Client: The target is the alphaproteobacterial serine protease MucD/AlgY, associated with sigma factor RpoE.

Target sequence: MFTIVKSMKIANPGALPLIGLSLLLTACATGGNLSGGPRTVNIEAGATPAAAVLNASMNSLLQQTSPSYLTVVVNEKASSSGAQDSDGIPKALTSGSGFVIDSAGYLLTAGHVAVRTGNTVDARGSKGRIYQGKVIAIQRSPDIALIKLRNFSGIPVSPAASPCIRPGAALFSLGKPHAQGDTARIGQLKSMSFGRPVSYSGFGYPDAMVLRMSTRKGESGGPVFNQQAKLSGMMVSTLSDGKGRSLNLAHALPADMLAKFACANFSCSPAWRRLAASSYKSCKA

Starting minibinder: MSNETILEVEDENDNEVYIVLQDEAKTDDPDVSKFRAIVYVVITDKDGNETVEKSKGEVLVSKI

Predicted complex (target, then binder):
Amino acid sequence: MFTIVKSMKIANPGALPLIGLSLLLTACATGGNLSGGPRTVNIEAGATPAAAVLNASMNSLLQQTSPSYLTVVVNEKASSSGAQDSDGIPKALTSGSGFVIDSAGYLLTAGHVAVRTGNTVDARGSKGRIYQGKVIAIQRSPDIALIKLRNFSGIPVSPAASPCIRPGAALFSLGKPHAQGDTARIGQLKSMSFGRPVSYSGFGYPDAMVLRMSTRKGESGGPVFNQQAKLSGMMVSTLSDGKGRSLNLAHALPADMLAKFACANFSCSPAWRRLAASSYKSCKA
Amino acid sequence: MSNETILEVEDENDNEVYIVLQDEAKTDDPDVSKFRAIVYVVITDKDGNETVEKSKGEVLVSKI
């Protein structure tokens, strides 16, 4: 699959030579009017030499990228009866990560985070404000959803000019792992292509990028950025062995898959339209 | 088109591991996709001699 290369590989030239809030927060963060202070993003340093290239730049990169990053709580619809807690507040169905792609409040996340069109969403931005929104489109494969936030005030991501990323290039993600605070993870591209379709819970994708990165539940829908702080992908899954041990590998959907979905579902910008017209399959070596 | 997928990782002893994906397998967990695999572990002793151990394994892809 994705290391299509190489039966060898690893004749490897370069070998190559590193924190949370209460889980009750999701139940307590019910008001869309929380105006708490800015969220702190924990940086997990890149372990490989290639990923470590970003370690010194991360504060600057986070200043550029965190304003477009949000956590999302997706609610059950009341029409399903019994879908509210005792205070009449919608019951949370899932939680995950997301990012805005348009200043009017269009947000992408994983389809499996959003679950179904029409679900309401509470999304918390980097300055702590909670926005209300609604899932307006879902694609089951590739696993992507579009949410429209009301009264959004923030800065959307800047997309990469091309979906193509050089193998070994340093990348970072933003996300909210369960039982931990917001986290920036530094890793690297291992391959633009996993080479196999993936299916789970009625969602999936025909292919994905493979990243060297250790991700956890809650990080699905999180943006992946390059060294120029340009959006390059969206996190959707993690890989483990048959005993459930982490392989320190993750799947992210490439930017052209994201753009194709986004531009099919709202009037996207020229930059996103150019991405939608491109393909990760056309990347040159 | 080749369907060969090779994942390159390390084990707990820092041995190089090559995981060659085979057929997709059934799983009882709807949140997971499972692939059978052949696992090659390259073991290097203190003298620099390499041996390769080969076994059956699996790769799980879990939504996050």
């Amino acid at each position: 699959m994705f290391t299509i290369v190489k039966s060898m590989k690893i004749a490897n030239p370069g070998a190559l030579p590193l924190i949370g809030l209460s889980l009750l927060l999701t139940a307590c963060a019910t008001g869309g009017n929380l105006s708490g202070g800015p969220r702190t993003v924990n940086i997990e340093a890149g372990a490989t030499p290639a990923a470590a290239v970003l370690n010194a730049s991360m504060n600057s990169l986070l200043q550029q990228t965190s304003p477009s990053y949000l956590t999302v709580v997706v609610n059950e619809k009341a029409s399903s009866s019994g879908a509210q807690d005792s205070d009449g507040i919608p019951k949370a169905l899932t939680s995950g990560s997301g990012f805005v792609i348009d200043s009017a409040g269009y947000l992408l996340t994983a389809g499996h985070v959003a679950v179904r069109t029409g679900n309401t969403v509470d999304a918390r931005g980097s300055k702590g404000r909670i926005y209300q929104g609604k899932v307006i489109a879902i694609q089951r494969s590739p696993d992507i959803a579009l949410i429209k936030l009301r009264n959004f005030s923030g800065i959307p991501v800047s997309p990469a000019a091309s979906p193509c990323i050089r193998p070994g290039a340093a990348l970072f993600s933003l996300g909210k792992p369960h039982a931990q605070g917001d986290t920036a993870r530094i890793g690297q591209l291992k391959s633009m292509s996993f080479g196999r379709p993936v299916s789970y819970s009625g969602f999936g994708y025909p292919d994905a990028m493979v990243l060297r990165m250790s991700t956890r539940k809650g990080e699905s829908g999180g943006p992946v950025f390059n060294q120029q702080a340009k959006l390059s992908g969206m996190m959707v899954s993690t890989l483990s062995d048959g005993k459930g041990r982490s392989l320190n590998l993750a799947h992210a959907l490439p930017a052209d898959m994201l753009a194709k979905f986004a531009c099919a579902n709202f009037s996207c910008s020229p930059a996103w339209r150019r991405l939608a017209a491109s393909s990760y399959k056309s990347c040159k070596a | 088109m080749s369907n060969e997928t090779i994942l390159e990782v390390e084990d707990e002893n820092d041995n190089e591991v090559y995981i060659v994906l085979q057929d997709e397998a059934k799983t009882d967990d709807p949140d997971v996709s499972k692939f059978r695999a052949i696992v090659y572990v390259v073991i290097t002793d203190k003298d620099g001699n390499e041996t390769v151990e080969k076994s059956k394994g699996e790769v799980l892809v879990s939504k996050i």

Consultant: The structures and binding effects discussed here are all predictions, not measurements.

Client: Take the starting minibinder as the parent sequence, meaning the best design so far. Is Ser33→Thr/Lys63→Pro something I'd regret ordering?

Consultant: No, predicted binding improves, and both replacements carry forward. Binder Ser33 only grazes target Val198 and Ser199, whereas Thr33 hydrogen-bonds to the Ser199 backbone. Threonine also suits a strand like this one. Binder Pro63 stays against target His112 and Tyr200, trading lysine's hydrogen bond to Ser201 for a backbone bond to Lys217. Either replacement could supply the gain.

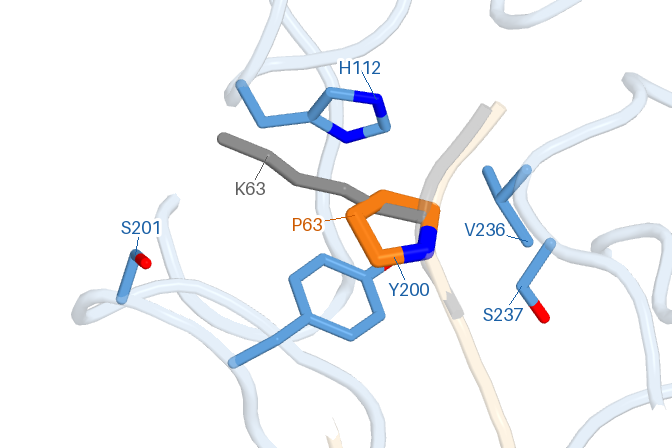
Lys63→Pro, with the old side chain gray, the new one orange, and target residues including His112, Tyr200 and Ser201 blue. Each close-up shows one of several predicted models, with close polar atoms joined by dashes; some don't hold up in repeat predictions, and the text doesn't count them.

Client: Report the expected binding outcome of Lys54→Glu/Pro63→Lys relative to the parent sequence.

Consultant: Likely much improved. The restored binder Lys63 regains its hydrogen bond to target Ser201 while still lying against His112 and Tyr200. Binder position 54, on the same strand, has no lasting contact as either residue. Its charge reversal might act through the fold or longer-range electrostatics, but the contacts don't explain so large a gain. The parent sequence now carries Thr33, Glu54 and Lys63.

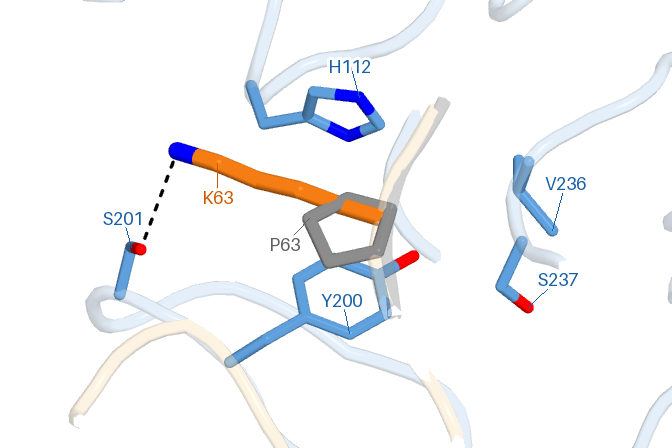
Pro63→Lys beside target His112, Tyr200 and Ser201.

Client: Rate Glu10→Trp/Lys63→Tyr as positive, negative, or null for affinity.

Consultant: Null, the predictions suggest, so neither is kept. On the binder's first strand, Glu10's salt bridge to target Arg212 gives way to tryptophan packing against that arginine. Binder Tyr63 still meets target His112 and Tyr200, exchanging the Ser201 bond for a backbone bond to Lys217. The new contacts may offset the losses, or the old ones may contribute little.

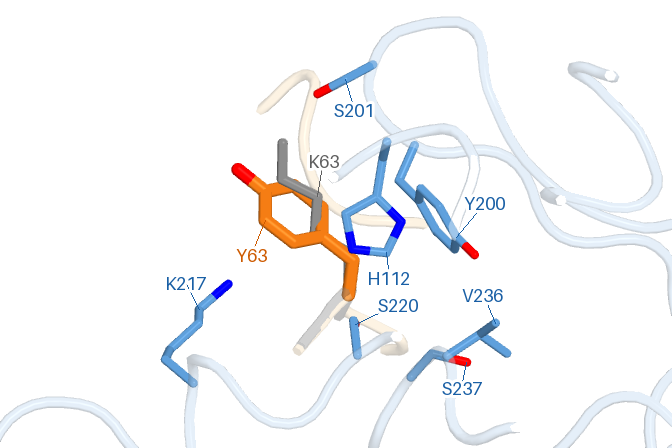
Lys63→Tyr with target His112, Tyr200, Ser201 and Lys217.

Client: Imagine a binder differing from the parent sequence only by Thr5→Tyr/Phe35→Met. How would its affinity compare?

Consultant: Its predicted affinity is far lower, and the pair is dropped. Binder Thr5, in a loop, rests against target Phe194 and hydrogen-bonds to its backbone. Tyrosine gives up both interactions and meets target Gly195 instead, while binder Leu7 also loses Phe194. Binder Met35 still reaches target Phe194 and Arg196, though without an aromatic ring. A loosened cluster around Phe194 is a plausible cause.

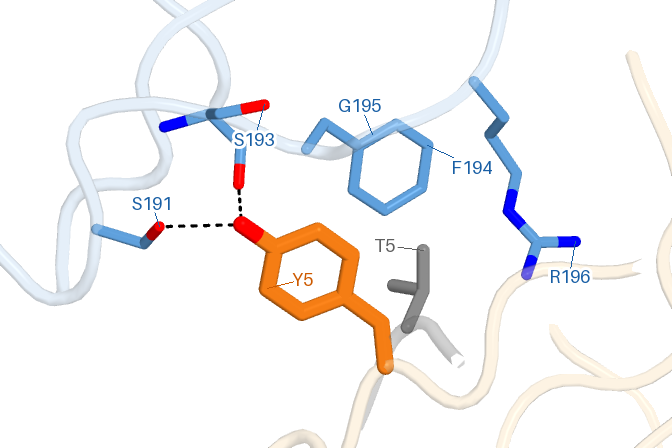
Thr5→Tyr near target Phe194, Gly195 and Arg196.

Client: Would I regret ordering Asp31→Tyr/Phe35→Trp?

Consultant: Probably; modelled binding gets worse, so the parent sequence stands. Binder loop residue Asp31 hydrogen-bonds to target Ser201, whereas tyrosine merely leans against it. Binder Trp35 preserves the contacts with target Phe194 and Arg196. The lost polar bond or the bulkier ring could be responsible, despite new hydrogen bonds to Arg196 elsewhere.

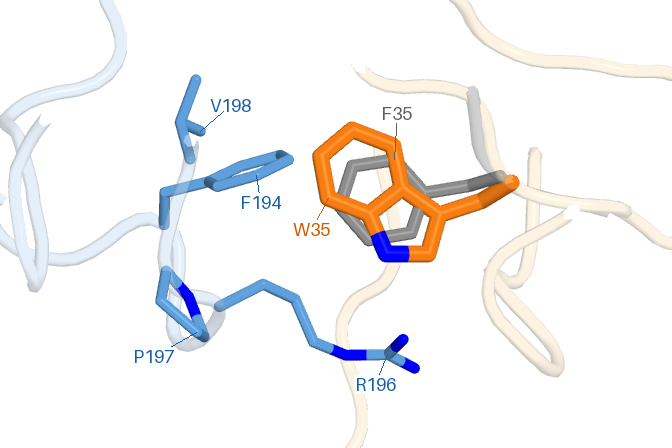
Phe35→Trp beside target Phe194, Arg196, Pro197 and Val198.

Client: What is the expected outcome of Glu12→Asn/Ile64→Lys?

Consultant: Binding is predicted to be severely impaired, and neither replacement is retained. Binder Glu12 only brushes target Val5, but terminal Ile64 nestles among target Thr215, Ser220, Val236 and their neighbors, held by backbone hydrogen bonds. The variant cannot be placed reliably, so its contacts are unknown. My inference is that lysine's charge is poorly tolerated in the pocket that holds isoleucine.

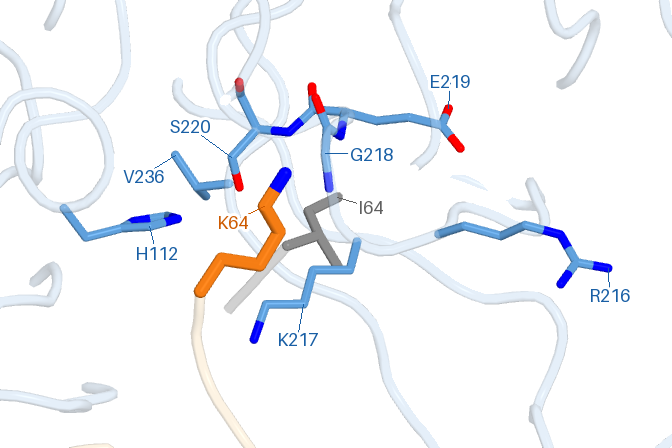
Ile64→Lys, with the variant laid onto the parent sequence's pose, near target Arg216, Gly218, Ser220 and Val236.

Client: How do you rate Ser55→Phe/Val59→Asp for affinity?

Consultant: Strongly negative, by prediction, so the pair is discarded. On the binder's fourth strand, Val59 sits against target Leu239 and Leu247. Aspartate hardly reaches them, and the binder shifts position. Binder Phe55 also loses the contact serine makes with target Phe2. A carboxylate facing leucines is a likely liability, although this step doesn't isolate it.

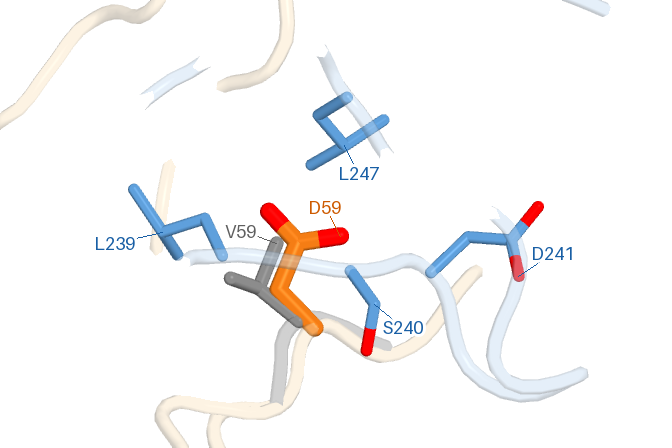
Val59→Asp with target Leu239, Ser240, Asp241 and Leu247.

Client: Suppose the only differences are Lys63→Ile/Ile64→Leu. How does affinity compare?

Consultant: Computed affinity is roughly unchanged, and the parent sequence stays. Binder Ile63 keeps target His112 and Tyr200 but lacks the Ser201 hydrogen bond. Binder Leu64 fills the same pocket as isoleucine, adding target Met235 and retaining backbone bonds to Gly218 and Val236, though not Glu219. The pocket appears to accept either aliphatic shape.

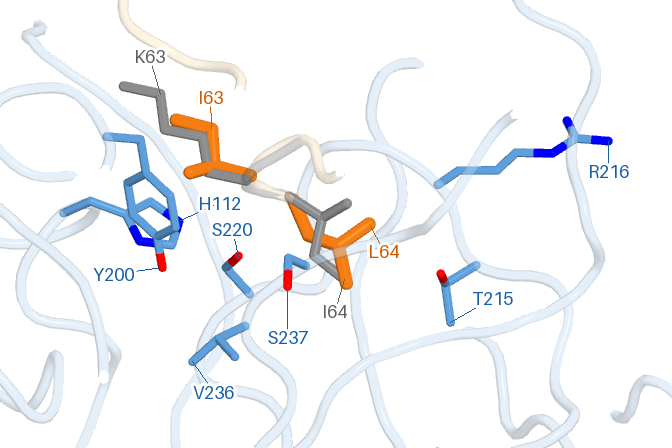
Lys63→Ile/Ile64→Leu among target His112, Tyr200, Thr215, Ser220 and Val236.

Client: Is Gln22→Glu/Pro30→Gln an order I'd regret, binding-wise?

Consultant: Not really; predicted binding is about the same, though the pair isn't adopted. Binder position 22 still bonds to target Arg196, and binder loop position 30 to target Ser201. Both use their main-chain atoms, which probably explains why these side chains can be exchanged.

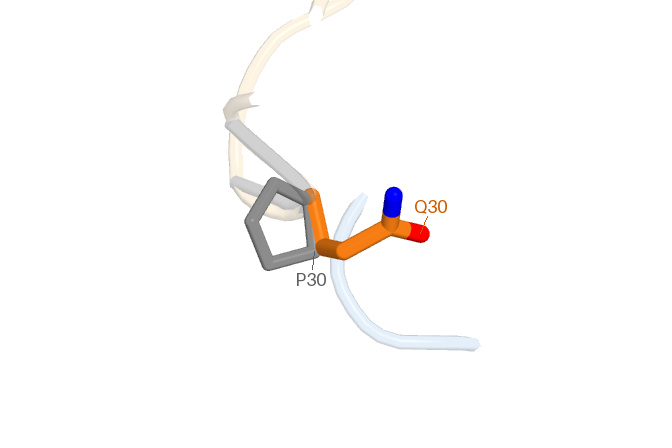
Pro30→Gln, with no target residue close enough to be drawn.

Client: Report the expected outcome of Glu10→Lys/Val32→Thr.

Consultant: Likely comparable to the parent sequence, which remains in place. Binder Lys10 loses the salt bridge to target Arg212 and finds no stable partner. Binder position 32 only skims target Ser199 and Tyr200, before and after. Since even a charge reversal is tolerated, that salt bridge seems dispensable, although new packing elsewhere might compensate.

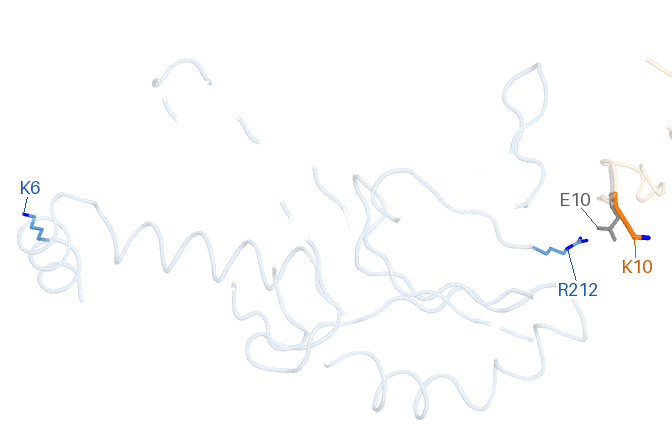
Glu10→Lys with target Lys6 and Arg212.

Client: Positive, negative, or null for Ile19→His/Val59→Glu?

Consultant: Negative for predicted affinity, so neither carries forward. On the binder's second strand, Ile19 touches target Ile4 and Leu247; histidine retains only Leu247. Binder Glu59 has just glancing contact with target Leu239 and Leu247, where valine fits closely. Both replacements bring polar groups to a greasy surface, and the result echoes the earlier aspartate at 59.

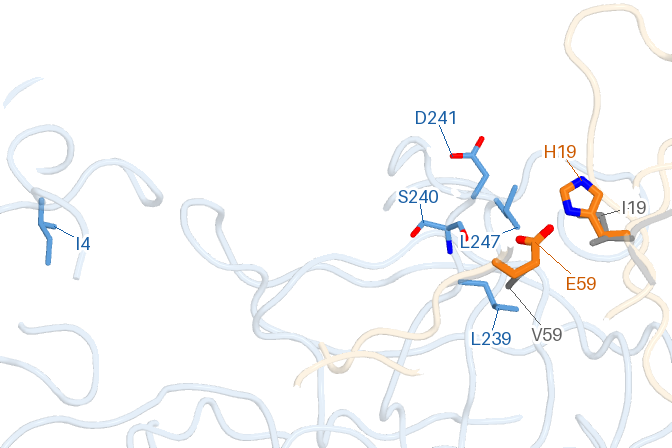
Ile19→His/Val59→Glu near target Ile4, Leu239 and Leu247.

Client: Picture the parent sequence with just Val9→Ile/Pro30→Met. Where would its affinity fall?

Consultant: At about the same predicted level, so nothing is adopted. Binder Ile9 meets target Leu249 as valine does, preserving a hydrophobic, strand-friendly side chain. Binder Met30 maintains the backbone pairing with target Ser201, again suggesting that proline itself isn't required there.

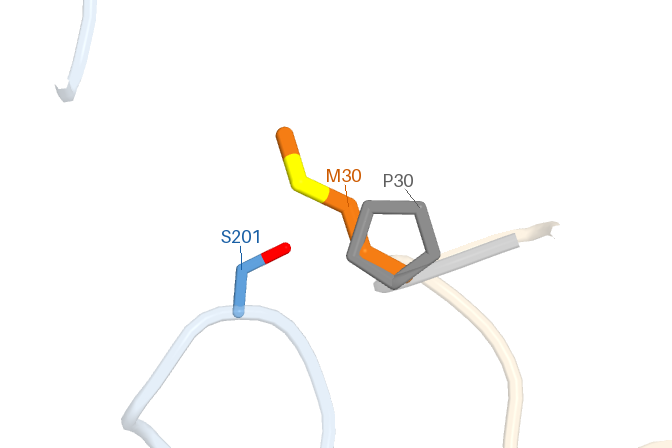
Pro30→Met beside target Ser201.

Client: Would ordering Val41→Ala/Lys63→Glu cost me binding?

Consultant: Not really; modelled binding is similar, and the parent sequence holds. The shorter binder Ala41 loses touch with target Phe2. Binder Glu63 gives up target Ser201 but stays against His112 and Tyr200, adding a hydrogen bond to His112 and a salt bridge to Lys217. Position 63 seems to accept either charge, though a gain there could mask a loss at 41.

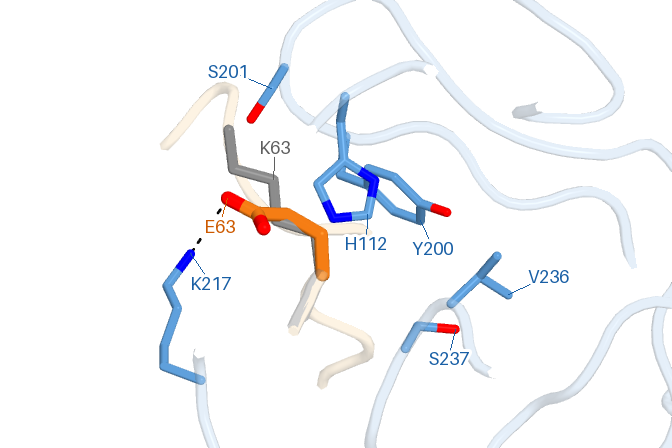
Lys63→Glu with target His112, Tyr200, Ser201 and Lys217.

Client: What binding outcome should I expect from Thr33→Gln/Val39→Ile?

Consultant: Comparable, according to the predictions, and neither is kept. Both sit on the binder's third strand. Gln33 preserves the hydrogen bond to the target's Ser199 backbone and adds contact with Val198, while binder Ile39 loses valine's contact with target Ile4. Glutamine's amide apparently can stand in for threonine's hydroxyl.

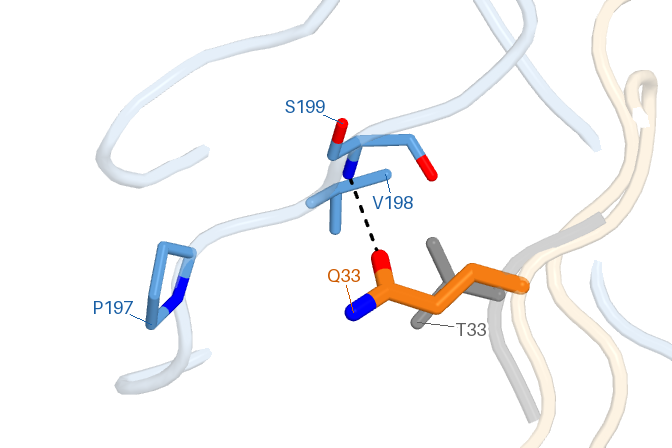
Thr33→Gln beside target Pro197, Val198 and Ser199.

Client: Rate Glu10→Pro/Val61→Met for affinity.

Consultant: Sharply negative in the predictions, so the pair is rejected. Binder Val61 fits against target Val198 and His251. Methionine also reaches target Phe194 and Leu239, but touching more residues can mean crowding. Binder Pro10 loses the salt bridge to target Arg212, a loss tolerated in earlier steps; proline, however, also removes a backbone hydrogen-bond donor and may distort the strand. Either replacement could do the damage.

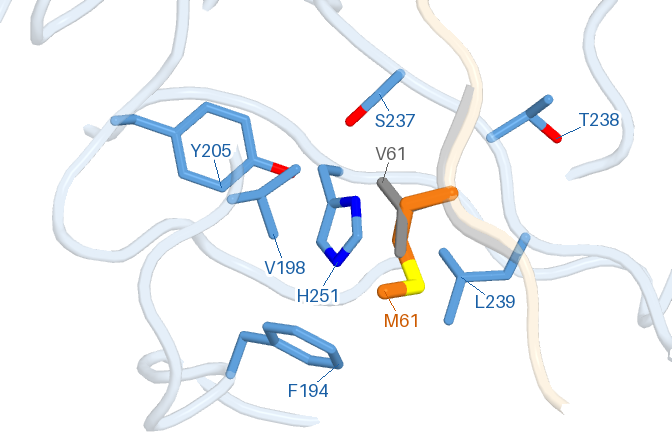
Val61→Met among target Phe194, Val198, Leu239 and His251.

Client: Imagine Glu10→Thr/Thr33→Gln as the only change. How would affinity compare?

Consultant: Expected affinity is roughly unchanged, leaving the parent sequence as it is. Binder Thr10 has only faint contact with target Arg212, while binder Gln33 again meets target Val198 and bonds to the Ser199 backbone. The binder shifts on the target without evident cost. This adds to the case that the salt bridge is optional.

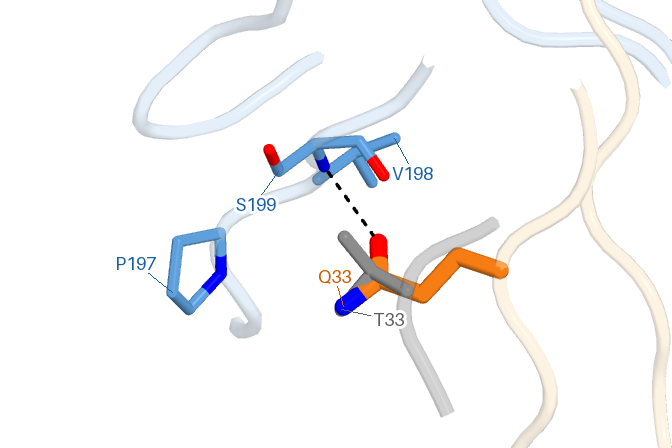
Thr33→Gln with target Pro197, Val198 and Ser199.

Client: Is Glu24→Asp/Pro30→Thr something I'd regret ordering?

Consultant: Probably; predicted binding weakens, and neither is retained. Binder position 24 remains at the fringe of target Arg196, and binder Thr30 keeps the backbone bond to target Ser201. The contacts don't explain the decline. Both residues lie in loops, so the conformational preferences of aspartate or threonine might matter.

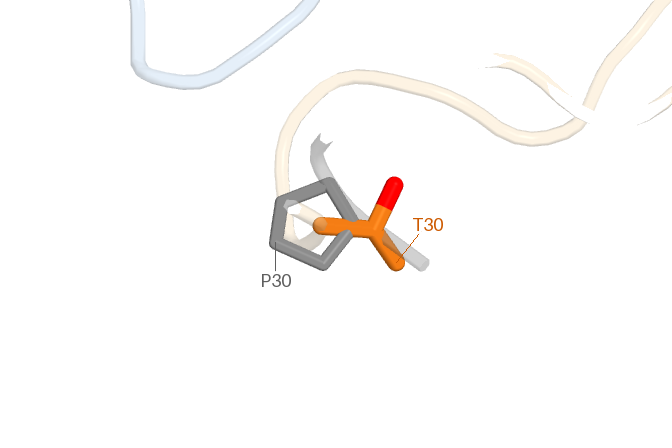
Pro30→Thr, with no target residue near enough to be drawn.

Client: Which design comes out best overall?

Consultant: The one from the second step, predicted to bind far better than the start and differing from it only by Ser33→Thr/Lys54→Glu.

Final sequence: MSNETILEVEDENDNEVYIVLQDEAKTDDPDVTKFRAIVYVVITDKDGNETVEESKGEVLVSKI

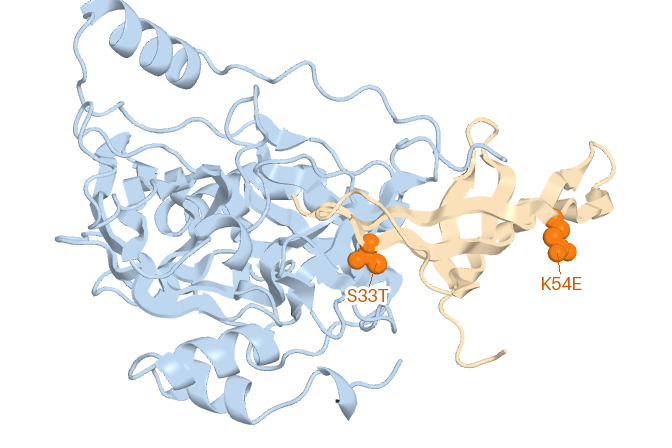
The whole final complex, with the target pale blue, the binder pale orange, and the side chains from Ser33→Thr/Lys54→Glu as orange spheres.

Client: What does this target want from a binder?

Consultant: The predictions favor a binder whose fourth strand pairs, through the backbone at 58, 60 and 62, with target Gly242, Ser240 and Thr238. It should end in an aliphatic residue at 64, isoleucine or leucine, in the pocket by target Ser220. Compact hydrophobic side chains are favored along the way: binder Val59 against target Leu239 and Leu247, with binder Ile19 alongside, and binder Val61 against target Val198 and His251.

They also favor surrounding target Phe194 with binder Thr5, Leu7 and Phe35, and placing hydrogen-bonding side chains at binder 31 and 33 for target Ser201 and Ser199. Binder Glu54 is worth keeping with Thr33, although its role is unexplained. Binder positions 10 and 63 tolerate varied chemistry.

Because the replacements come in pairs, individual blame remains an inference. Still, the predictions argue against lysine at binder 64, acidic residues at 59, tyrosine at 5 or 31, methionine at 61 and proline at 10, and they urge caution with Phe35 and the loop residues at 24 and 30.